The starting design was a 65-residue helical minibinder that lay with its second and third helices against a SpoU-type tRNA/rRNA methyltransferase domain protein from Alphaproteobacteria. All structures and binding outcomes here were estimated by computation, and none was measured.

Target sequence: MRGYFGIGVEGISKPMNMGSLIRSGHAFGASFAFTVDANYKVREARSDTSKTPKNIPWYDWDNLEDMILPRHCQLVGVELVDEAIDLPSFTHPRCAAYVLGPERGTLSEAMLDKCDHIIRVPTHFCLNVQIAGAVVMYDRMQSFGKFEDRPVMPGGNPRRKRKAISPSE

Starting design: SFLEENYGMTPKEAEAHSRNMLRQLRDMREKLIAAGTPERAFFFRMTNKLIPFFEELLAQALREQ

On helix 2, the binder's His17 and Gln24 made hydrogen bonds to the target, while its Met28, Lys31 and Leu32 gathered around target Phe125. Helix 3 laid Phe42, Phe43, Met46, Leu50, Phe53 and Phe54 across a largely nonpolar surface that included the target's Phe28, Val135 and Tyr138.

The first candidate put glutamine in place of His17 and was predicted to bind far worse. The histidine had rested against target Ser20, Arg23 and Ser24, hydrogen bonding to both the side chain and backbone of Ser24. Glutamine also offers hydrogen bonds but lacks the rigid ring, which may explain why the binder could no longer be placed reliably.

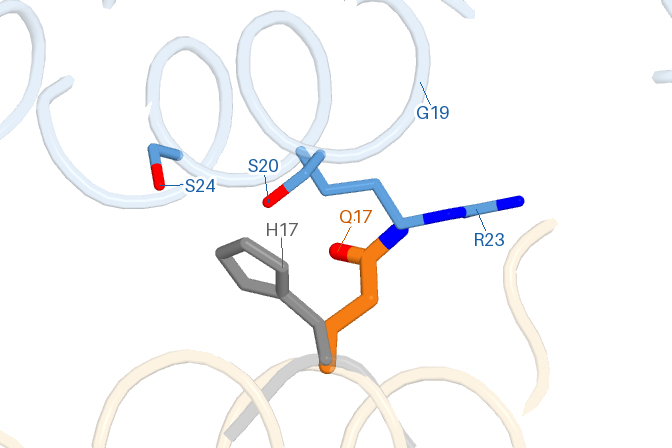
Glutamine in place of His17, overlaid on the earlier pose near target Gly19, Ser20, Arg23 and Ser24, with the old side chain gray, the new one orange and target residues blue. Each close-up shows one of several predicted models, with close polar atoms joined by dashes; the description keeps to bonds found in a majority of the models.

Serine in place of Phe53 came out far behind in the prediction. This helix 3 ring had covered target Ala27, Phe28 and Tyr138. No dependable pose emerged, probably because a small polar side chain could not cover that hydrophobic patch.

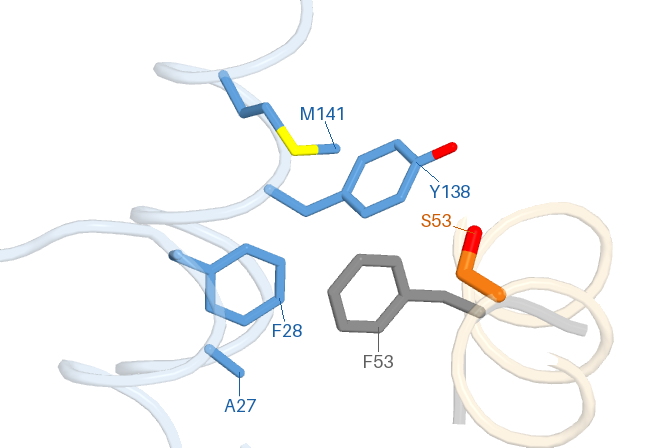
Serine in place of Phe53, overlaid on the earlier pose beside target Ala27, Phe28, Tyr138 and Met141.

Lysine in place of Glu56 brought a large predicted gain, making this the best design so far. Neither residue kept contact with the target from this helix 3 position. An unfavorable approach between binder Lys49 and target Arg150, both positive, disappeared, so the charge reversal may have helped indirectly.

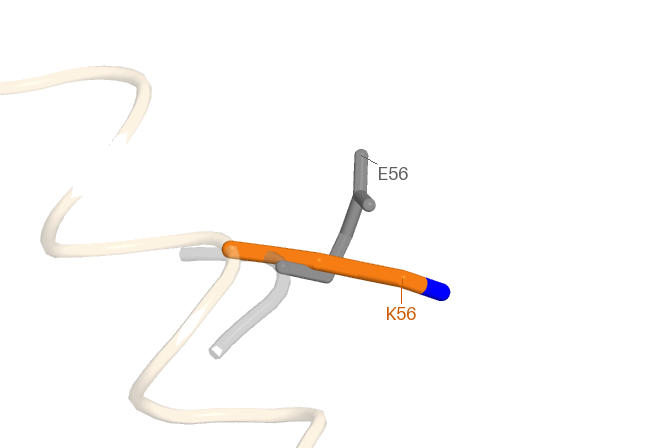
Lysine in place of Glu56, with no target residue near enough to draw.

With Lys56 carried forward, phenylalanine in place of His17 was predicted to destabilize the complex severely, and the binder found no convincing position. Phenylalanine kept a flat ring but had no side-chain nitrogens to bond with target Ser24, suggesting that a ring alone was insufficient.

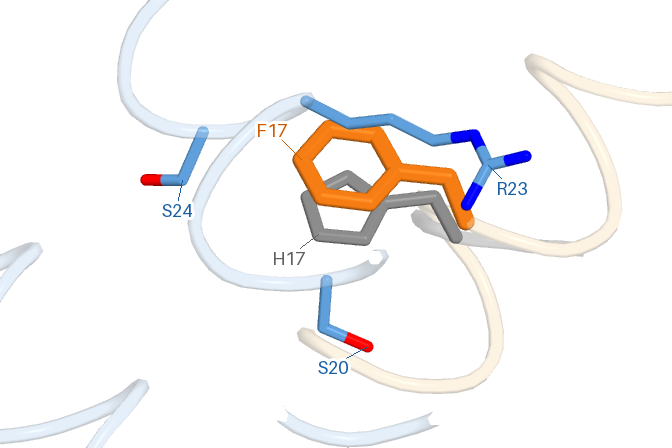
Phenylalanine in place of His17, beside target Ser20, Arg23 and Ser24.

Asparagine in place of Phe43 made the design much less likely to bind, by the model. From early in helix 3, the phenylalanine had nestled among target Thr123, Leu127, Ile131 and Val135. The variant's placement was uncertain, plausibly because burying an amide among mostly nonpolar groups costs it its hydrogen bonds to water.

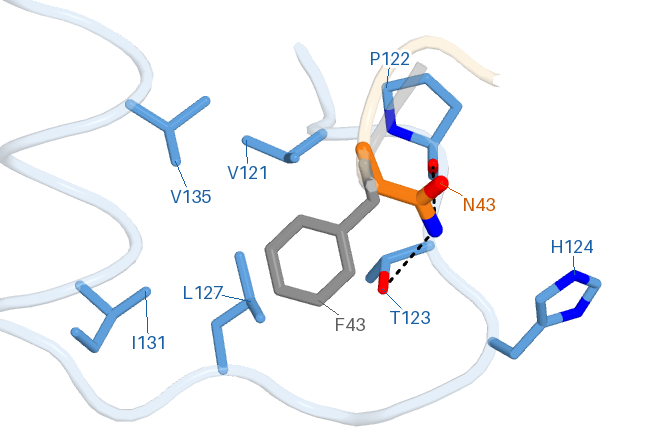
Asparagine in place of Phe43, among target residues including Thr123, Leu127, Ile131 and Val135.

The next candidate combined leucine in place of Phe43 with isoleucine in place of Thr47, and it came out ahead in the prediction. Leucine stayed against target Thr123 and Leu127 but gave up Ile131 and Val135. One turn along, the new isoleucine grazed target Ile131, where threonine had made no lasting contact. On helix 2, binder Asn20 gained a hydrogen bond to target Gln130, and binder Met28 and Ala35 reached target Leu127 and Phe125, respectively. The nonpolar pair may have let the helices settle more closely, though neither swap could be credited alone. Both were kept in the best design so far.

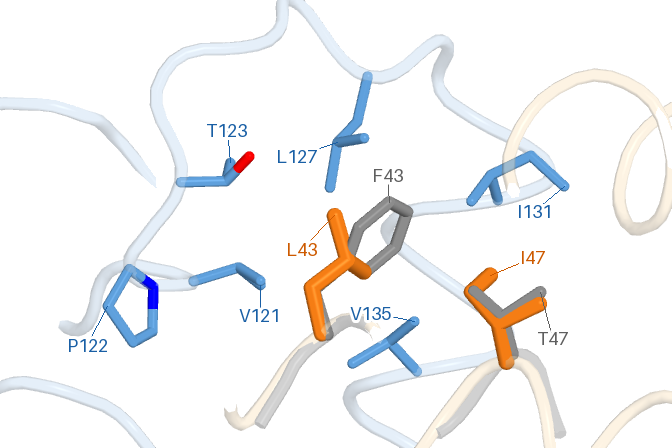
Leucine in place of Phe43 and isoleucine in place of Thr47, near target Thr123, Leu127, Ile131 and Val135.

Leucine in place of Gln24 left predicted binding about the same, and was not kept. In the middle of helix 2, glutamine had hydrogen bonded to target Asn128 and Gln130 and touched Ile131. Leucine lay against target Gln130 and Ile131, so nonpolar contact perhaps made up for the missing bonds.

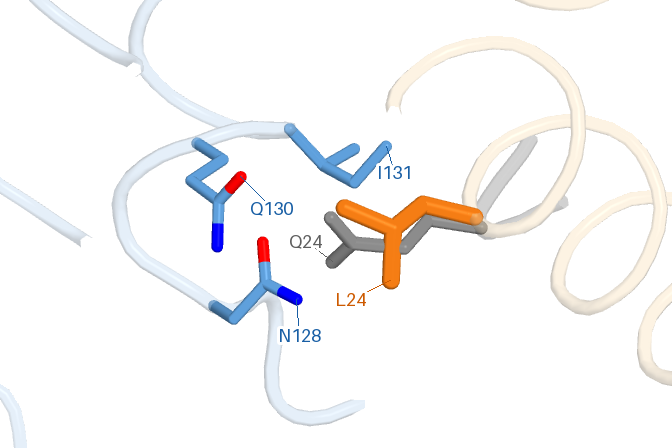
Leucine in place of Gln24, beside target Asn128, Gln130 and Ile131.

Pairing leucine in place of Gln24 with aspartate in place of Arg40 also came out level in the prediction. The leucine again traded hydrogen bonds for packing, while position 40, in a binder loop, had no sustained contact with either charge.

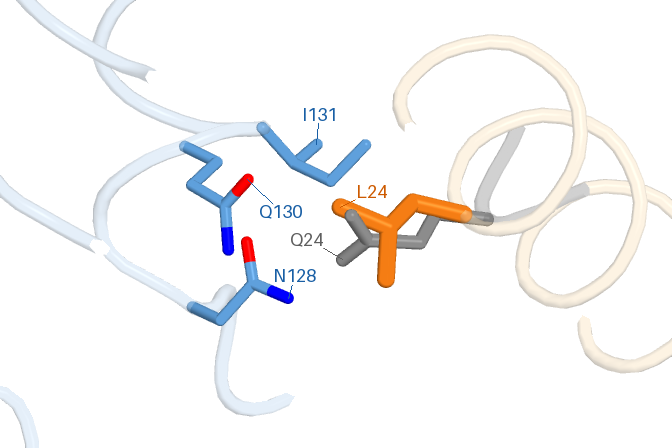
Leucine in place of Gln24 in the paired swap, with target Asn128, Gln130 and Ile131.

Alone, aspartate in place of Arg40 produced no appreciable predicted change. This fitted a loop position that did not engage the target, and the arginine stayed.

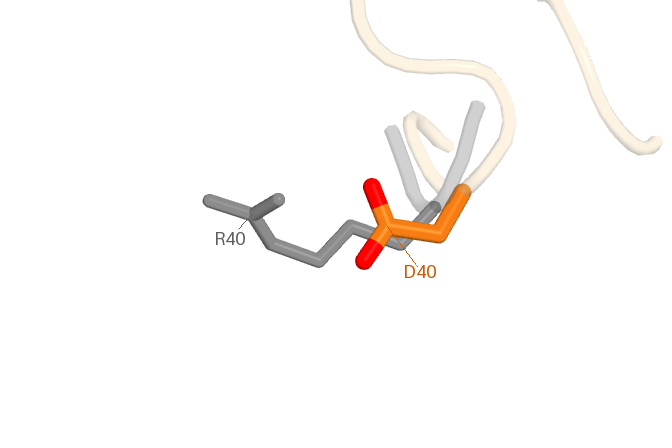
Aspartate in place of Arg40, with no target residue close enough to show.

Threonine in place of His17, together with isoleucine in place of Lys31, was predicted to bind about as well as the best design so far. Threonine let go of target Ser20 and Ser24 but touched and hydrogen bonded to Arg23. Isoleucine, like the lysine, leaned on target Phe125. Elsewhere, binder Met9 and Phe53 reached target His26 and Met141, respectively, while binder Lys49 lost its hydrogen bond to target Gln142. Histidine was thus replaceable in this setting, although either swap might have supplied the compensation. Neither was retained.

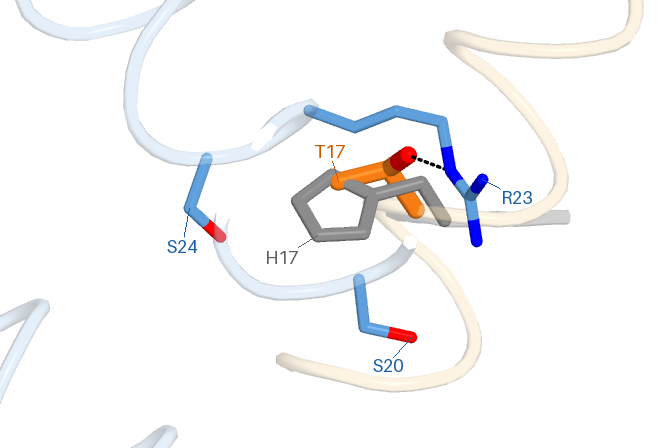
Threonine in place of His17, beside target Ser20, Arg23 and Ser24.

Glutamine in place of Glu5 and aspartate in place of Phe54 together gave a large predicted loss, with no trustworthy pose. Glu5, on helix 1, had lacked a regular partner, whereas Phe54 had met target Phe28. A charge beside that aromatic ring seemed the likelier cause, but the swaps were not separated.

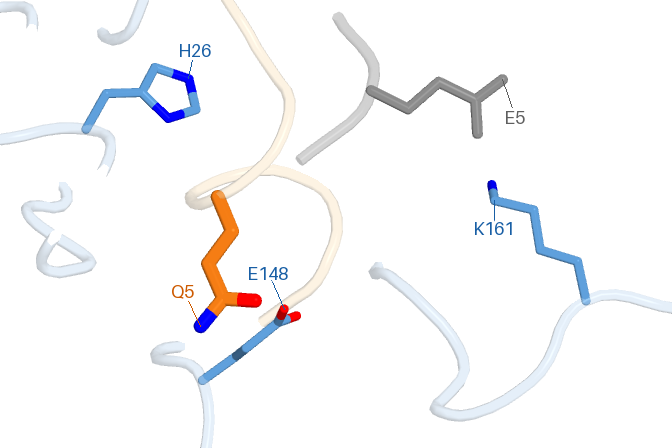
Glutamine in place of Glu5, overlaid on the earlier pose with target His26, Glu148 and Lys161.

Glutamate in place of Arg19 was, by the model, about as likely to bind as the best design so far, which stood. Although it belonged to helix 2, this position held no stable contact with the target before or after.

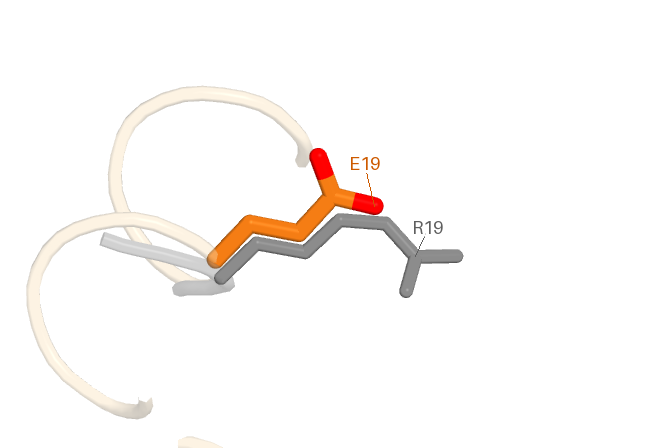
Glutamate in place of Arg19, with no target residue within drawing range.

Histidine in place of Tyr7 with isoleucine in place of Gly8 made little difference to the prediction and was set aside. At the end of helix 1, tyrosine had touched target Ala27 and made a backbone hydrogen bond to His26, which the binder's neighboring glycine had skimmed. Both new residues only brushed target Lys54 and Asn55. Binder Phe53 gained contact with target Met141, possibly offsetting the losses.

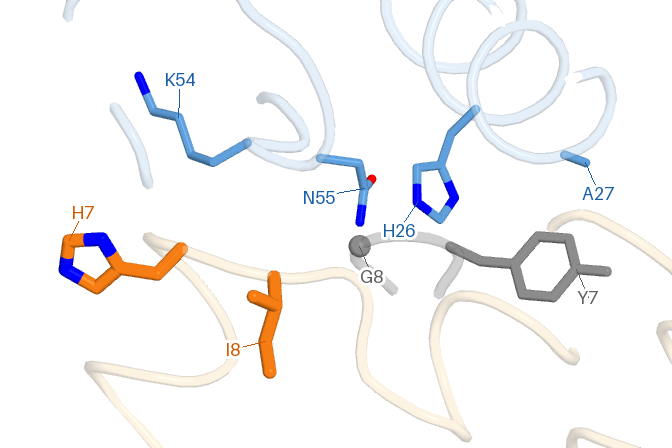
Histidine in place of Tyr7 and isoleucine in place of Gly8, near target His26, Ala27, Lys54 and Asn55.

A candidate with tyrosine in place of His17 and alanine in place of Phe53 fell far behind in the prediction. Tyrosine preserved the histidine's packing and its bonds to target Ser24, though not the bond to Ser20. Alanine lost hold of target Ala27, Phe28 and Tyr138, and binder Asn20 and Gln24 stopped bonding to target Gln130. The uncovered patch was a likely cause, given the earlier serine at position 53, but tyrosine could have contributed.

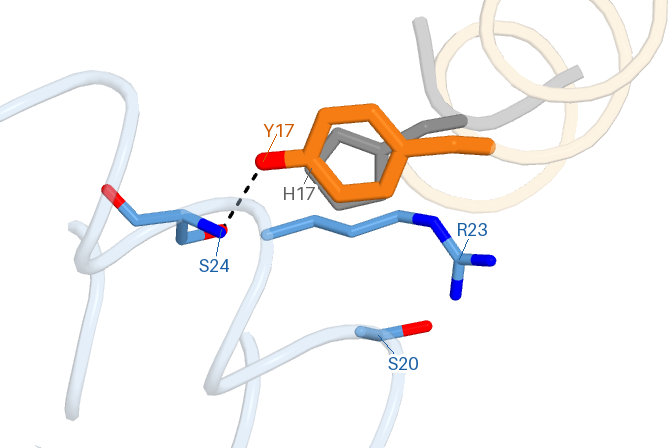
Tyrosine in place of His17, beside target Ser20, Arg23 and Ser24.

Serine in place of His17 was predicted to bind much worse. It kept only a hydrogen bond to target Ser20, and the binder shifted, its Tyr7 leaving target His26 and Ala27 and its Ala35 leaving target Phe125. Serine was apparently too small to supply the packing that histidine, and even threonine, had offered.

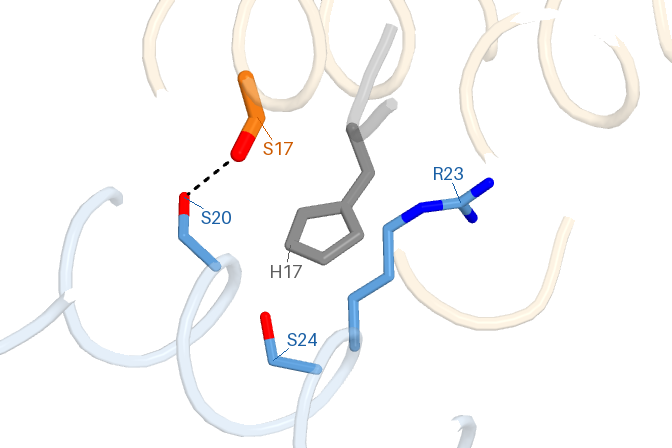
Serine in place of His17, with target Ser20, Arg23 and Ser24.

Methionine in place of Glu5 plus glycine in place of Phe53 was predicted to destabilize the complex greatly. The methionine found target Ala27 and binder Phe2 reached target Phe28, but glycine retained none of the ring's contacts. Binder Phe54 also parted from target Phe28, and binder Asn20 from target Gln130. Glycine lacks a side chain and tends to weaken helices, costs that the new helix 1 contacts seemingly could not repay.

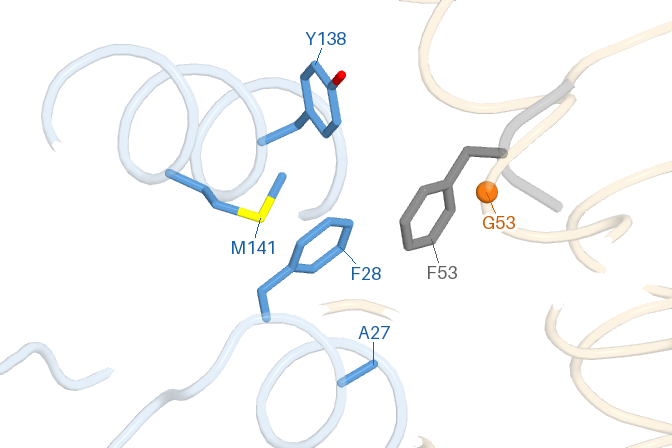
Glycine in place of Phe53, facing target Ala27, Phe28, Tyr138 and Met141.

Aspartate in place of Glu5 with leucine in place of Phe44 led to a large predicted loss. Aspartate formed a new salt bridge with target Lys54, and position 44, on helix 3, had no persistent target contact either way. Binder Glu39 gained a hydrogen bond to target His124. However, binder Asn20, Phe42 and Leu43 lost contacts with target Gln130, Val121 and Thr123, respectively, and binder Lys49 again approached target Arg150. Phe44 may have supported the binder's own fold, though neither swap was isolated. A new salt bridge did not guarantee a better prediction.

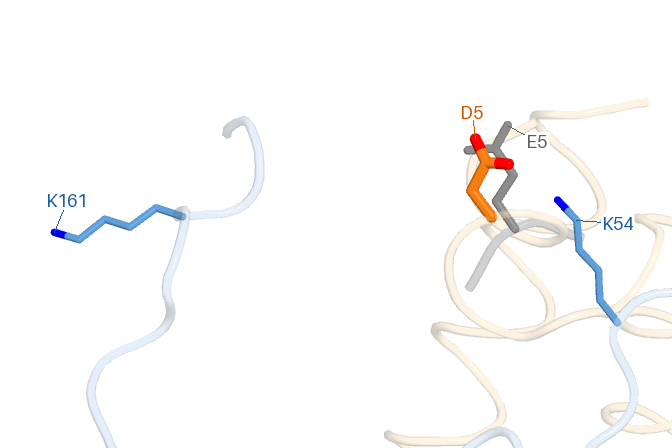
Aspartate in place of Glu5, near target Lys54 and Lys161.

Leucine in place of Asn20 and phenylalanine in place of Ala35 roughly tied with the best design so far in the prediction. At the end of helix 2, the new ring touched target His124 as well as Phe125. Leucine gave up the hydrogen bond to target Gln130 and scarcely reached Ser20. Binder Gln24 also lost its bond to target Asn128, and binder Leu43 its contact with target Thr123. Gains and losses appeared to cancel, and the pair was dropped.

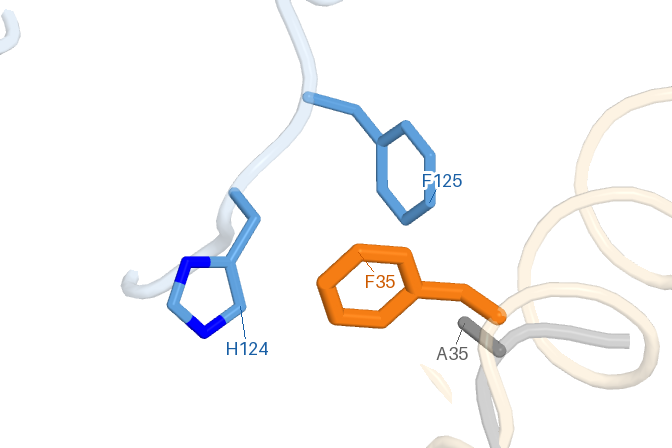
Phenylalanine in place of Ala35, beside target His124 and Phe125.

Glutamine in place of His17, now in the design carrying Leu43, Ile47 and Lys56, was predicted to bind worse. This time a pose formed, with glutamine against target Ser20 alone. The histidine's hydrogen bonds and its packing against target Arg23 and Ser24 were gone, which probably accounted for the decline.

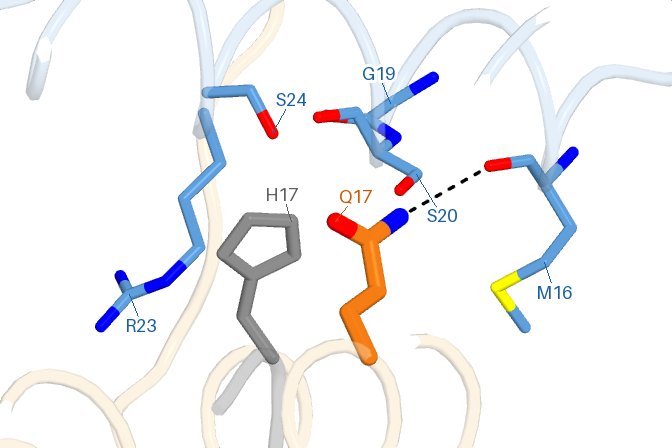
Glutamine in place of His17, near target Met16, Gly19, Ser20, Arg23 and Ser24.

The best design overall carried leucine in place of Phe43, isoleucine in place of Thr47 and lysine in place of Glu56. It was predicted to bind far better than the start, with a confidently modelled interface.

Final design: SFLEENYGMTPKEAEAHSRNMLRQLRDMREKLIAAGTPERAFLFRMINKLIPFFEKLLAQALREQ

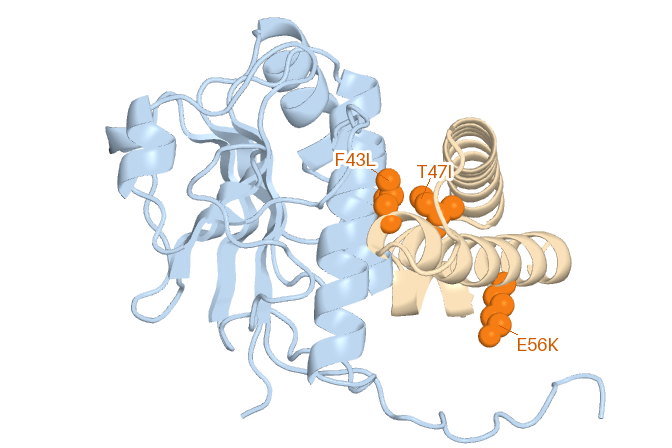
The whole final complex, with the target pale blue, the binder pale orange and the side chains that differ from the start as orange spheres.

Against this target, the predictions favored a continuous nonpolar face on helix 3. Binder Phe53 and Phe54 covered the region around target Phe28, while binder Phe42, Met46 and Leu50 surrounded target Val135. Position 43 suited a hydrophobic side chain, with leucine doing best when accompanied by Ile47. Away from direct contact, lysine was strongly preferred to glutamate at position 56.

On helix 2, the predictions favored a residue at position 17 that both packed and hydrogen bonded. Histidine was the dependable choice, matched only by threonine paired with Ile31. Binder Met28, Lys31, Leu32 and Ala35 enclosed target Phe125, while binder Asn20 and Gln24 supplied hydrogen bonds that could be traded for packing without evident benefit. The changes to avoid, by the model, were small or polar residues at binder positions 43 and 53, and glutamine, serine or phenylalanine at 17. On the weaker evidence of paired swaps, the predictions also argued against a charge at 54 and against replacing Phe44.